The target is a bacterial [ribosomal protein bS18]-alanine N-acetyltransferase.

Target sequence: MAEFRRMRIDDVHAAAELEAEAFGKEAWKEKDFIETLGLDYALYVVAFENEQLAGICGLRNLCGDADITNVAVSNCHRRKGIARAMLKFLMEESETLGVQQFTLEVRAGNTPAIKLYEGLGFVTEGVRKNFYTDPVEDALIMWNRDWRINA

Starting minibinder: GMKIEKRYGDNVRAYYKGLTLLFIMDDSGEYQLADAISKFKKSVHLTDEEIAEVDREFDAAMAALQ

Here is the predicted structure of the unmutated complex.
């Protein structure tokens, strides 16, 4: 029963709280969401369950290659397929921006996220060594190059 | 060095020192840095010195593609 829509300015406070839960010190603040919502090449979406914010994710469309980021589901809404459904909604909505392909970085040890992205058609194509900090960790660079064909 | 990842229309996407960069061609035909995006996928403010470095690296990387 999760519902999905585009993020609006009045979601920003709750989005920042969920972001802080998921990403700690490096989490976006309200101002980062506000600034990003003003970009015509960015798109953010929210998931609601039981009238509570359950998840966020978004992208920037940079030359037809959209970087997906801020993928987070609240702890009390995990394991309900929300992340998969929300990402599908995001990718469908992004067709209006002229997105050709999707890419993301993910911690190399984040097996649950990697499996989620693989289930959506993402494939690991590279590594950025020591990309993350606290702790230091490689990022996998994953691509979904066929979304429009298989959507 | 800077990697030119994609050119599309008047836009160029590049990667440099952990930043994803968007360059957009202005009315005079010169590319200008439009966005610098951290590994946390938010826009970051670059100092004038950092912008000058990025511009030099961009010019060099684009020239190498010619």
């Amino acid at each position: 029963m999760a519902e999905f829509r585009r993020m609006r300015i009045d979601d920003v406070h709750a989005a920042a709280e969920l972001e802080a839960e998921a990403f700690g010190k490096e989490a976006w603040k309200e101002k980062d969401f506000i600034e990003t919502l003003g970009l015509d090449y960015a798109l953010y979406v929210v998931a609601f369950e039981n009238e509570q914010l359950a998840g966020i994710c978004g992208l920037r469309n940079l030359c037809g290659d959209a970087d997906i980021t801020n993928v987070a589901v609240s702890n009390c809404h995990r394991r309900k397929g929300i992340a998969r459904a929300m990402l599908k909604f995001l990718m469908e909505e992004s067709e209006t921006l002229g997105v050709q392909q999707f890419t993301l970085e993910v911690r190399a040890g984040n097996t649950p996220a990697i499996k989620l992205y693989e289930g959506l058609g993402f494939v690991t194509e590279g590594v950025r060594k020591n990309f993350y900090t606290d702790p230091v960790e490689d990022a996998l660079i994953m691509w979904n190059r066929d979304w429009r064909i298989n959507a | 060095g800077m990697k030119i990842e994609k050119r599309y229309g008047d836009n160029v996407r590049a990667y440099y020192k952990g930043l994803t960069l968007l360059f957009i061609m202005d009315d005079s035909g010169e590319y200008q840095l439009a966005d610098a995006i951290s590994k946390f996928k938010k826009s970051v403010h670059l100092t004038d010195e950092e912008i000058a470095e990025v511009d030099r690296e961009f010019d060099a990387a684009m020239a190498a593609l010619q």

Every structure and outcome here is a computed prediction, not a laboratory measurement.

When E5->D + K39->V is modeled in the binder, the complex is greatly destabilized relative to the reference, the best design so far. In strand 1, E5 forms a salt bridge with target R128, while loop residue K39 lies against target F131 and hydrogen-bonds to its backbone. Both replacements shorten the reach, but the candidate has no reliable pose, and neither can be blamed alone.

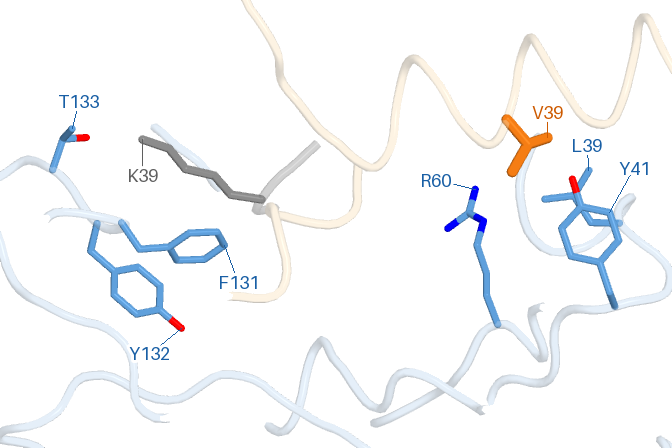
K39->V overlaid on the reference pose near target F131 and Y132, with the old side chain gray, the new one orange and target residues blue. Here and below, any dashes link polar atoms that lie close in one sampled model; the text goes by what most predictions agree on, which may be fewer bonds.

The predicted binding verdict on V12->L is much worse. V12, in strand 2, only grazes target C63, yet with leucine the binder finds no convincing placement. So marginal a contact does not explain the loss.

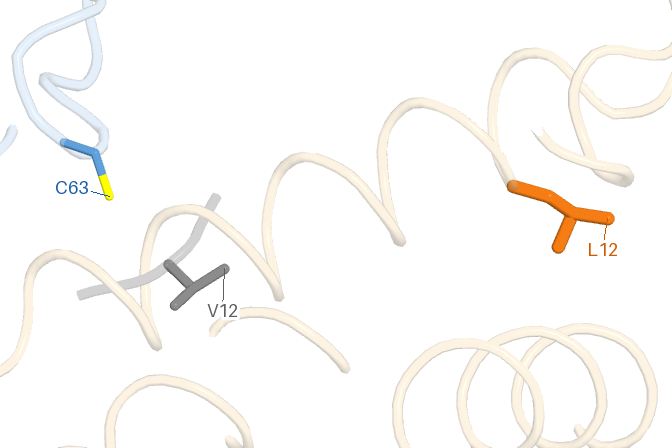
V12->L overlaid on the reference pose beside target C63.

Y8->S + K41->N, compared with the reference, is predicted to roughly preserve affinity. Serine in strand 1 still rests on target C63. In the loop, asparagine gives up lysine's salt bridges to target D67 and E105, but keeps the backbone hydrogen bond to target R60 and adds a hydrogen bond to target T69. The charge appears dispensable, at least in this pairing.

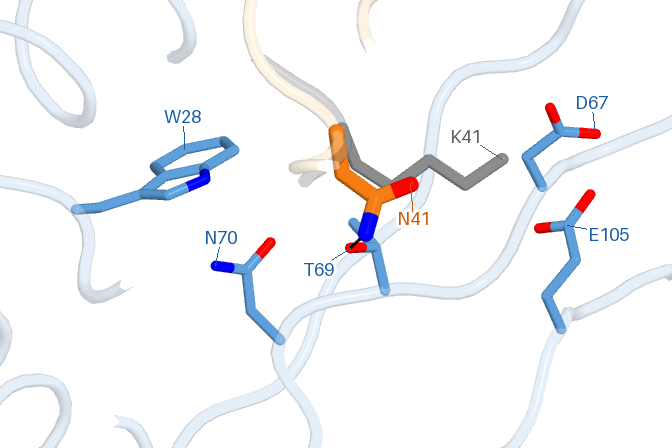
K41->N among target D67, T69 and E105.

Consider L22->A, which lowers the predicted affinity. Leucine in strand 3 fits against target Y41 and L62, whereas alanine merely brushes target C63. Uncovering that hydrophobic patch probably accounts for the loss, although binder K6 and R13 also shed contacts.

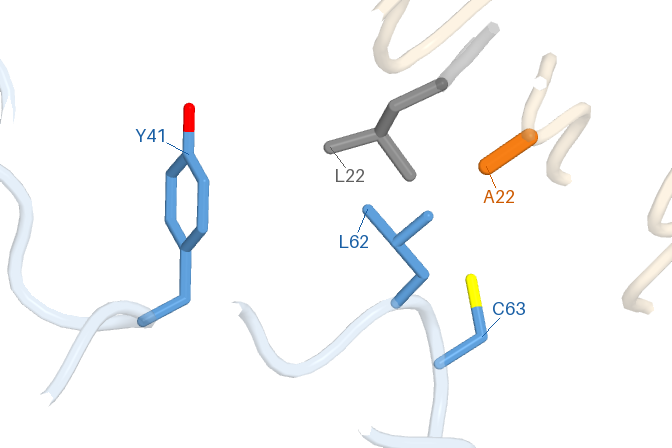
L22->A near target Y41, L62 and C63.

Modeling R13->D + D35->E suggests far poorer binding, with no dependable pose. R13 in strand 2 pairs with target D67, and D35 in strand 4 bonds to target R60 and Y41. Aspartate at 13 may be repelled by target D65 and D67, and the longer glutamate may misplace its carboxylate. The two effects cannot be separated.

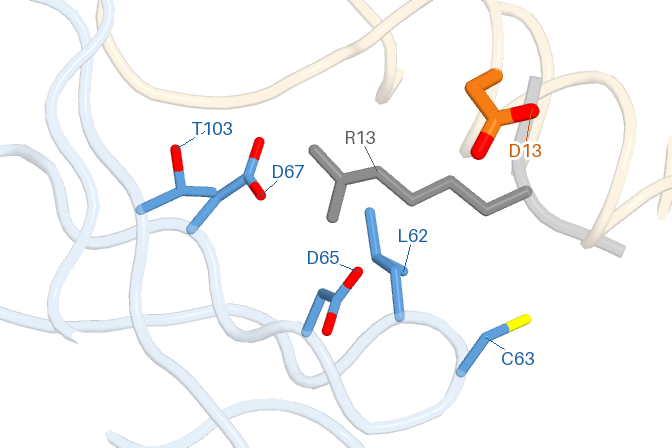
R13->D overlaid on the reference pose near target D65 and D67.

S43->N yields a binder expected to grip the target less firmly. Like serine, asparagine hydrogen-bonds from the loop to target R60. Farther away, binder K6 loses its bond to target Q100, and binder R13 lets go of target C63 and the D65 backbone. The larger side chain may shift how the binder sits.

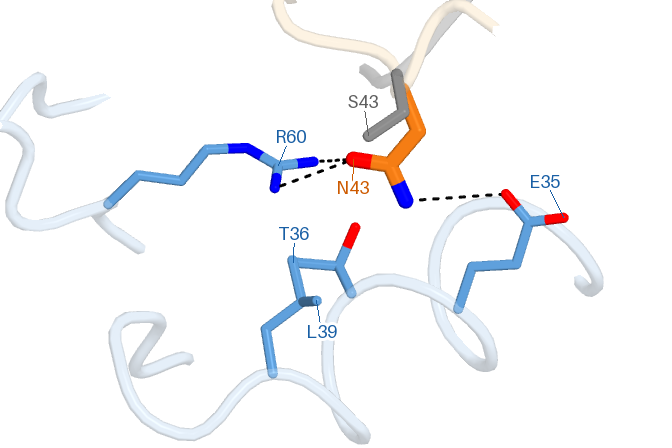
S43->N beside target L39 and R60.

When R13->L is modeled, the complex is essentially unaffected. Leucine cannot reproduce arginine's salt bridge to target D67 or its hydrogen bond to the target D65 backbone, but it nestles against target L62 and C63. Nonpolar contact seems an adequate substitute for charge here.

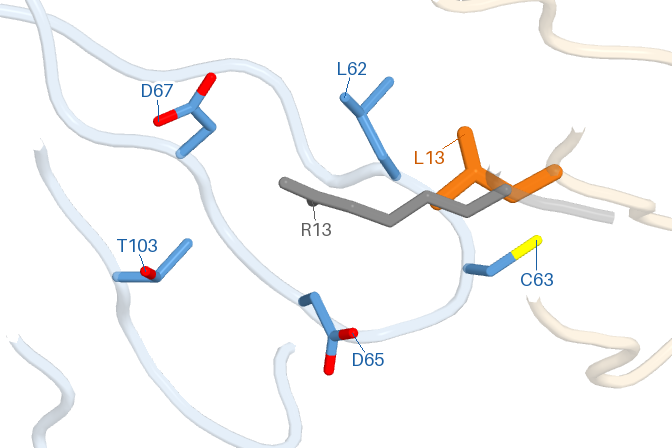
R13->L near target L62, C63 and D67.

For S43->D, the computed binding verdict is worse. The hydrogen bond to target R60 becomes a salt bridge, which looks attractive in isolation. However, binder K6 and R13 lose the same contacts as with asparagine, and K6 now approaches the like charge of target R145. Both results suggest that serine's small size matters.

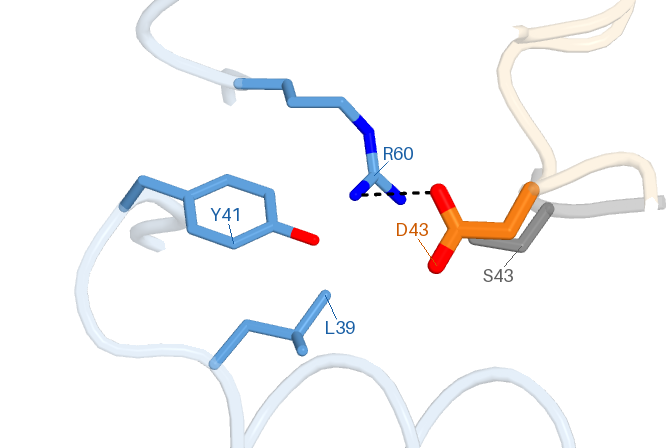
S43->D beside target Y41 and R60.

R13->H + I37->T is predicted to reduce affinity sharply, and the pose becomes uncertain. Histidine lacks arginine's reach toward target D67, while threonine puts a hydroxyl where I37, in strand 4, leans on target R60 and L62. The tolerance of leucine at 13 casts some suspicion on threonine, but neither change is tested alone.

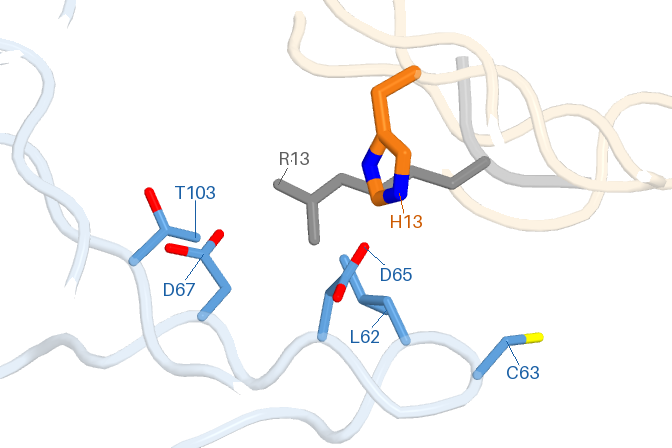
R13->H near target L62, D65 and D67.

Consider E5->M + R13->Q, for which predicted affinity is neither clearly raised nor lowered. Methionine abandons the salt bridge to target R128 and finds no lasting partner. Glutamine loses the pairing with target D67, but stays on target C63 and hydrogen-bonds to the target L62 backbone. Neither salt bridge appears essential.

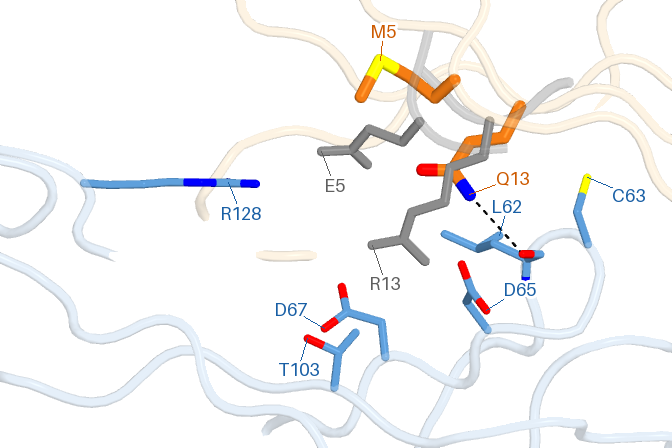
E5->M + R13->Q with target L62, C63 and R128.

Modeling K39->M + S43->D suggests poorer binding. Methionine trades lysine's hydrogen bond to the target F131 backbone for nonpolar contact with both F131 and its neighbor Y132. Aspartate again pairs with target R60, and binder K6 and R13 again lose contacts. S43->D is unfavorable by itself, and methionine does not rescue it.

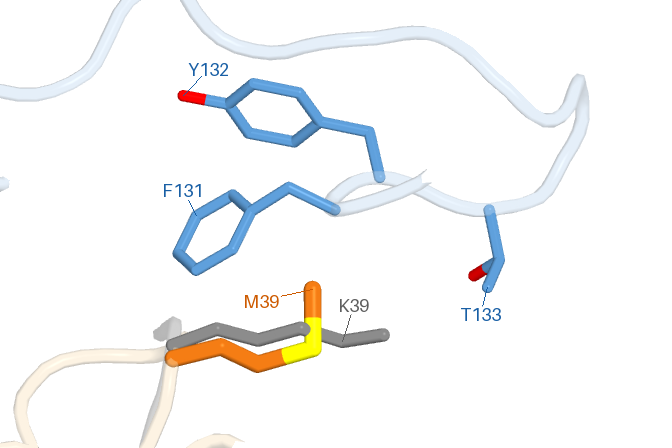
K39->M beside target F131 and Y132.

M2->I yields a binder predicted to grip the target more firmly, and it becomes the reference. Neither side chain at this N-terminal loop position makes lasting contact with the target, so the effect is presumably indirect. Binder Y8 gains contact with target G64 and Q100, and binder R13 switches its backbone partner from target D65 to L62. The salt bridges from binder E5 to target R128 and from binder R13 to target D67 disappear.

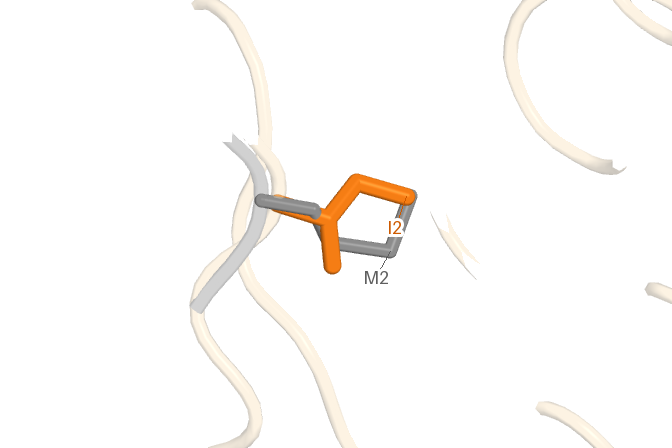
M2->I with the old binder overlaid on the new pose and no target residue close enough to draw.

When N11->G is modeled in this new reference, the complex is destabilized. Both residues only skim target C63 from strand 2. Binder Y8 leaves target G64, however, and binder R13 returns to the target D65 backbone and D67. Glycine's flexibility may loosen the strand and undo the new arrangement.

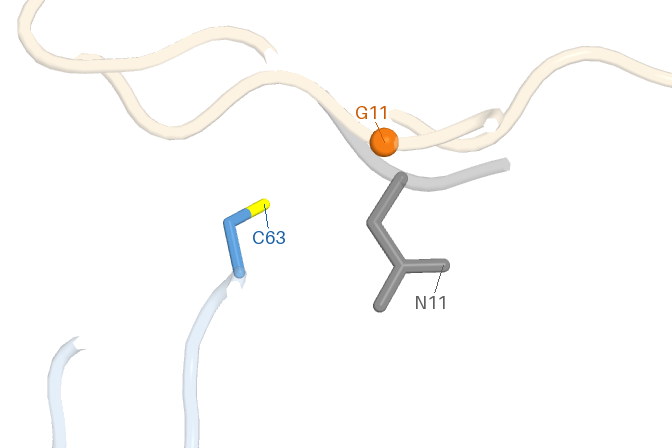
N11->G beside target C63.

The predicted binding verdict on I37->W is worse. Isoleucine contacts both target R60 and L62, but tryptophan keeps only R60. In the nearby binder loop, F40 loses its backbone hydrogen bond to target W28, and K41 switches its own from target R60 to W28. The bulky ring probably displaces the loop.

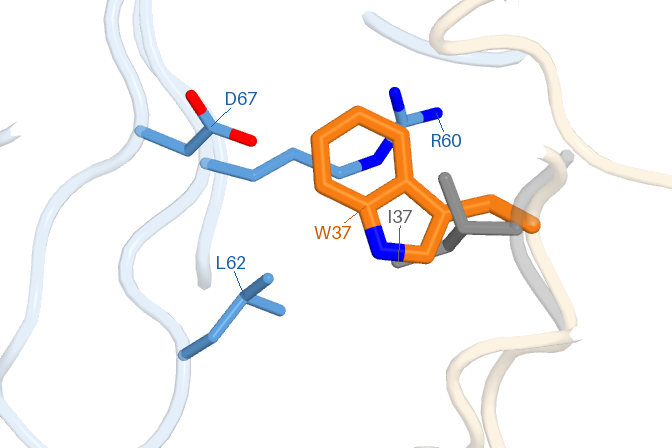
I37->W near target R60, L62 and D67.

N11->Q + Y16->F, compared with the reference, is predicted to enhance affinity, and both changes are carried forward. Glutamine, one methylene longer than asparagine, turns a glancing contact into a hydrogen bond with the target C63 backbone. Position 16, also in strand 2, has no persistent target contact before or after, while binder L22 gains contact with target L62. The new bond is a plausible cause, but the credit belongs to the pair.

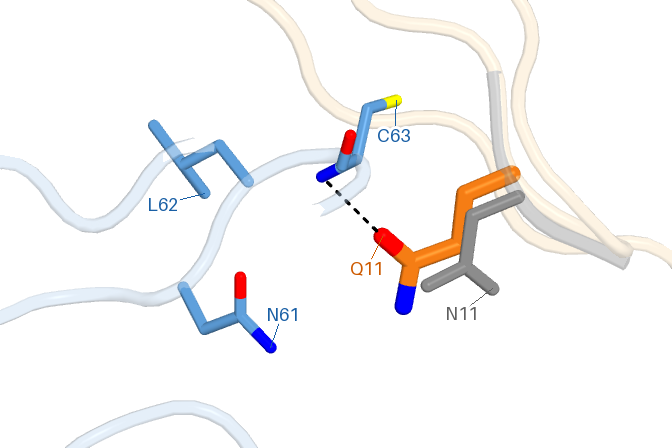
N11->Q near target N61, L62 and C63.

Consider G9->K + E30->N, which greatly lowers the predicted affinity and leaves no trustworthy pose. Neither G9, in a loop, nor E30, in strand 4, has a steady target partner, so contacts offer no explanation. The turn between strands 1 and 2 may need glycine, but the paired changes leave that unresolved.

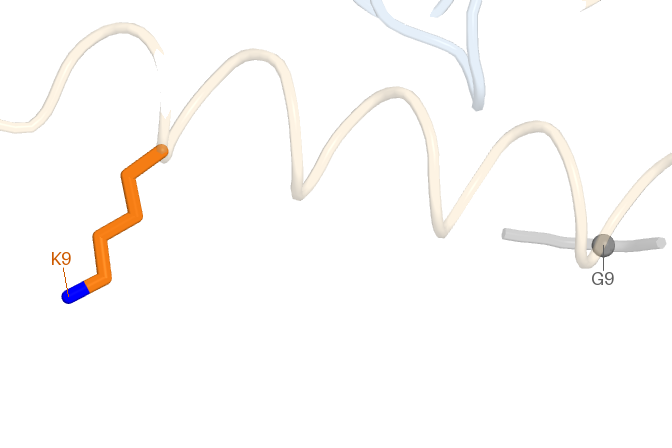
G9->K overlaid on the reference pose, with no target residue close enough to draw.

Modeling D35->V suggests far poorer binding. Valine still lies against target Y41, but has no carboxylate to hydrogen-bond to that tyrosine or form a salt bridge with target R60. Binder K41 also loses some contact with target D67. As a single change, this candidate argues strongly that aspartate's polar bonds anchor the interface.

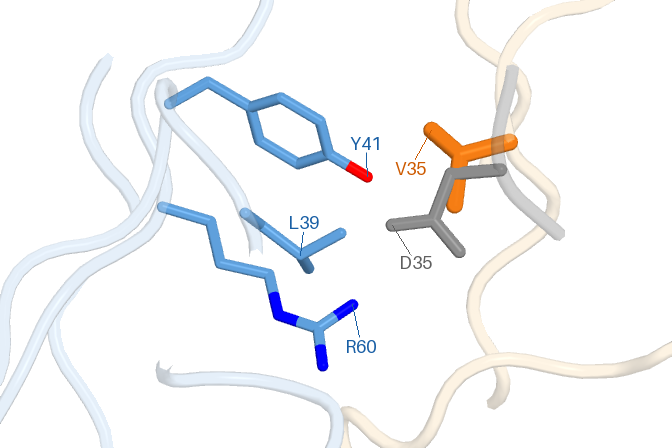
D35->V beside target Y41 and R60.

F40->H yields a binder expected to grip the target about as firmly, so the reference stands. Histidine loses phenylalanine's contact with target E26 but retains the backbone hydrogen bond to target W28. At this loop position, the main chain seems to matter more than the particular ring.

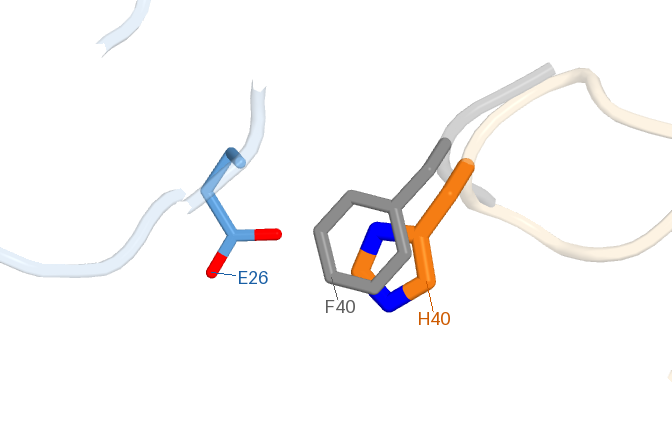
F40->H beside target E26.

The best design overall carries M2->I + N11->Q + Y16->F. It has a confidently modeled interface and is predicted to bind far better than the starting design.

Final sequence: GIKIEKRYGDQVRAYFKGLTLLFIMDDSGEYQLADAISKFKKSVHLTDEEIAEVDREFDAAMAALQ

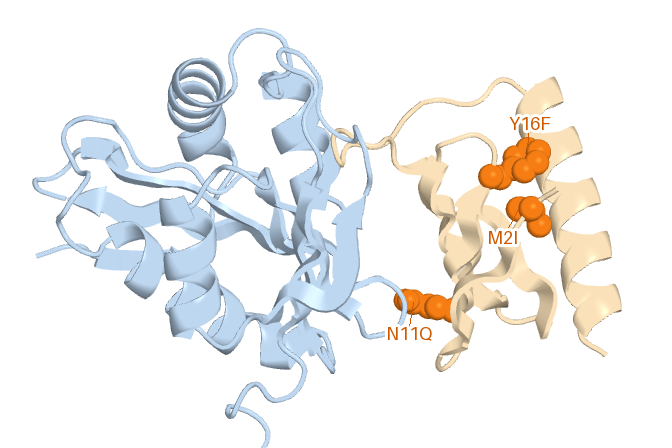
The final complex, with the target pale blue, the binder pale orange and side chains that differ from the start as orange spheres.

The predictions favor a binder that covers target Y41, R60 and L62 with closely matched side chains. That means aspartate at binder position 35 for its polar bonds, flanked by medium-sized aliphatic residues, leucine at 22 and isoleucine at 37. The following loop favors a small serine at 43 and backbone hydrogen bonds from 40 and 41 to target W28 and R60. Binder K42 pairs with target D32, though no candidate tests its importance.

Around target L62 to D65, the favored design uses binder K6, Y8, Q11 and R13, with polar side chains reaching the target backbone. Position 13 also accepts leucine or, in a paired change, glutamine, and the salt bridges to target D67, E105 and R128 appear negotiable. Isoleucine is preferred at binder position 2, despite lying away from the target.

The predictions disfavor losing the carboxylate at binder position 35, shrinking 22, enlarging 12, 37 or 43, and placing glycine at 11. They also advise caution with residues that hardly touch the target, since changing these can cost the modeled pose altogether.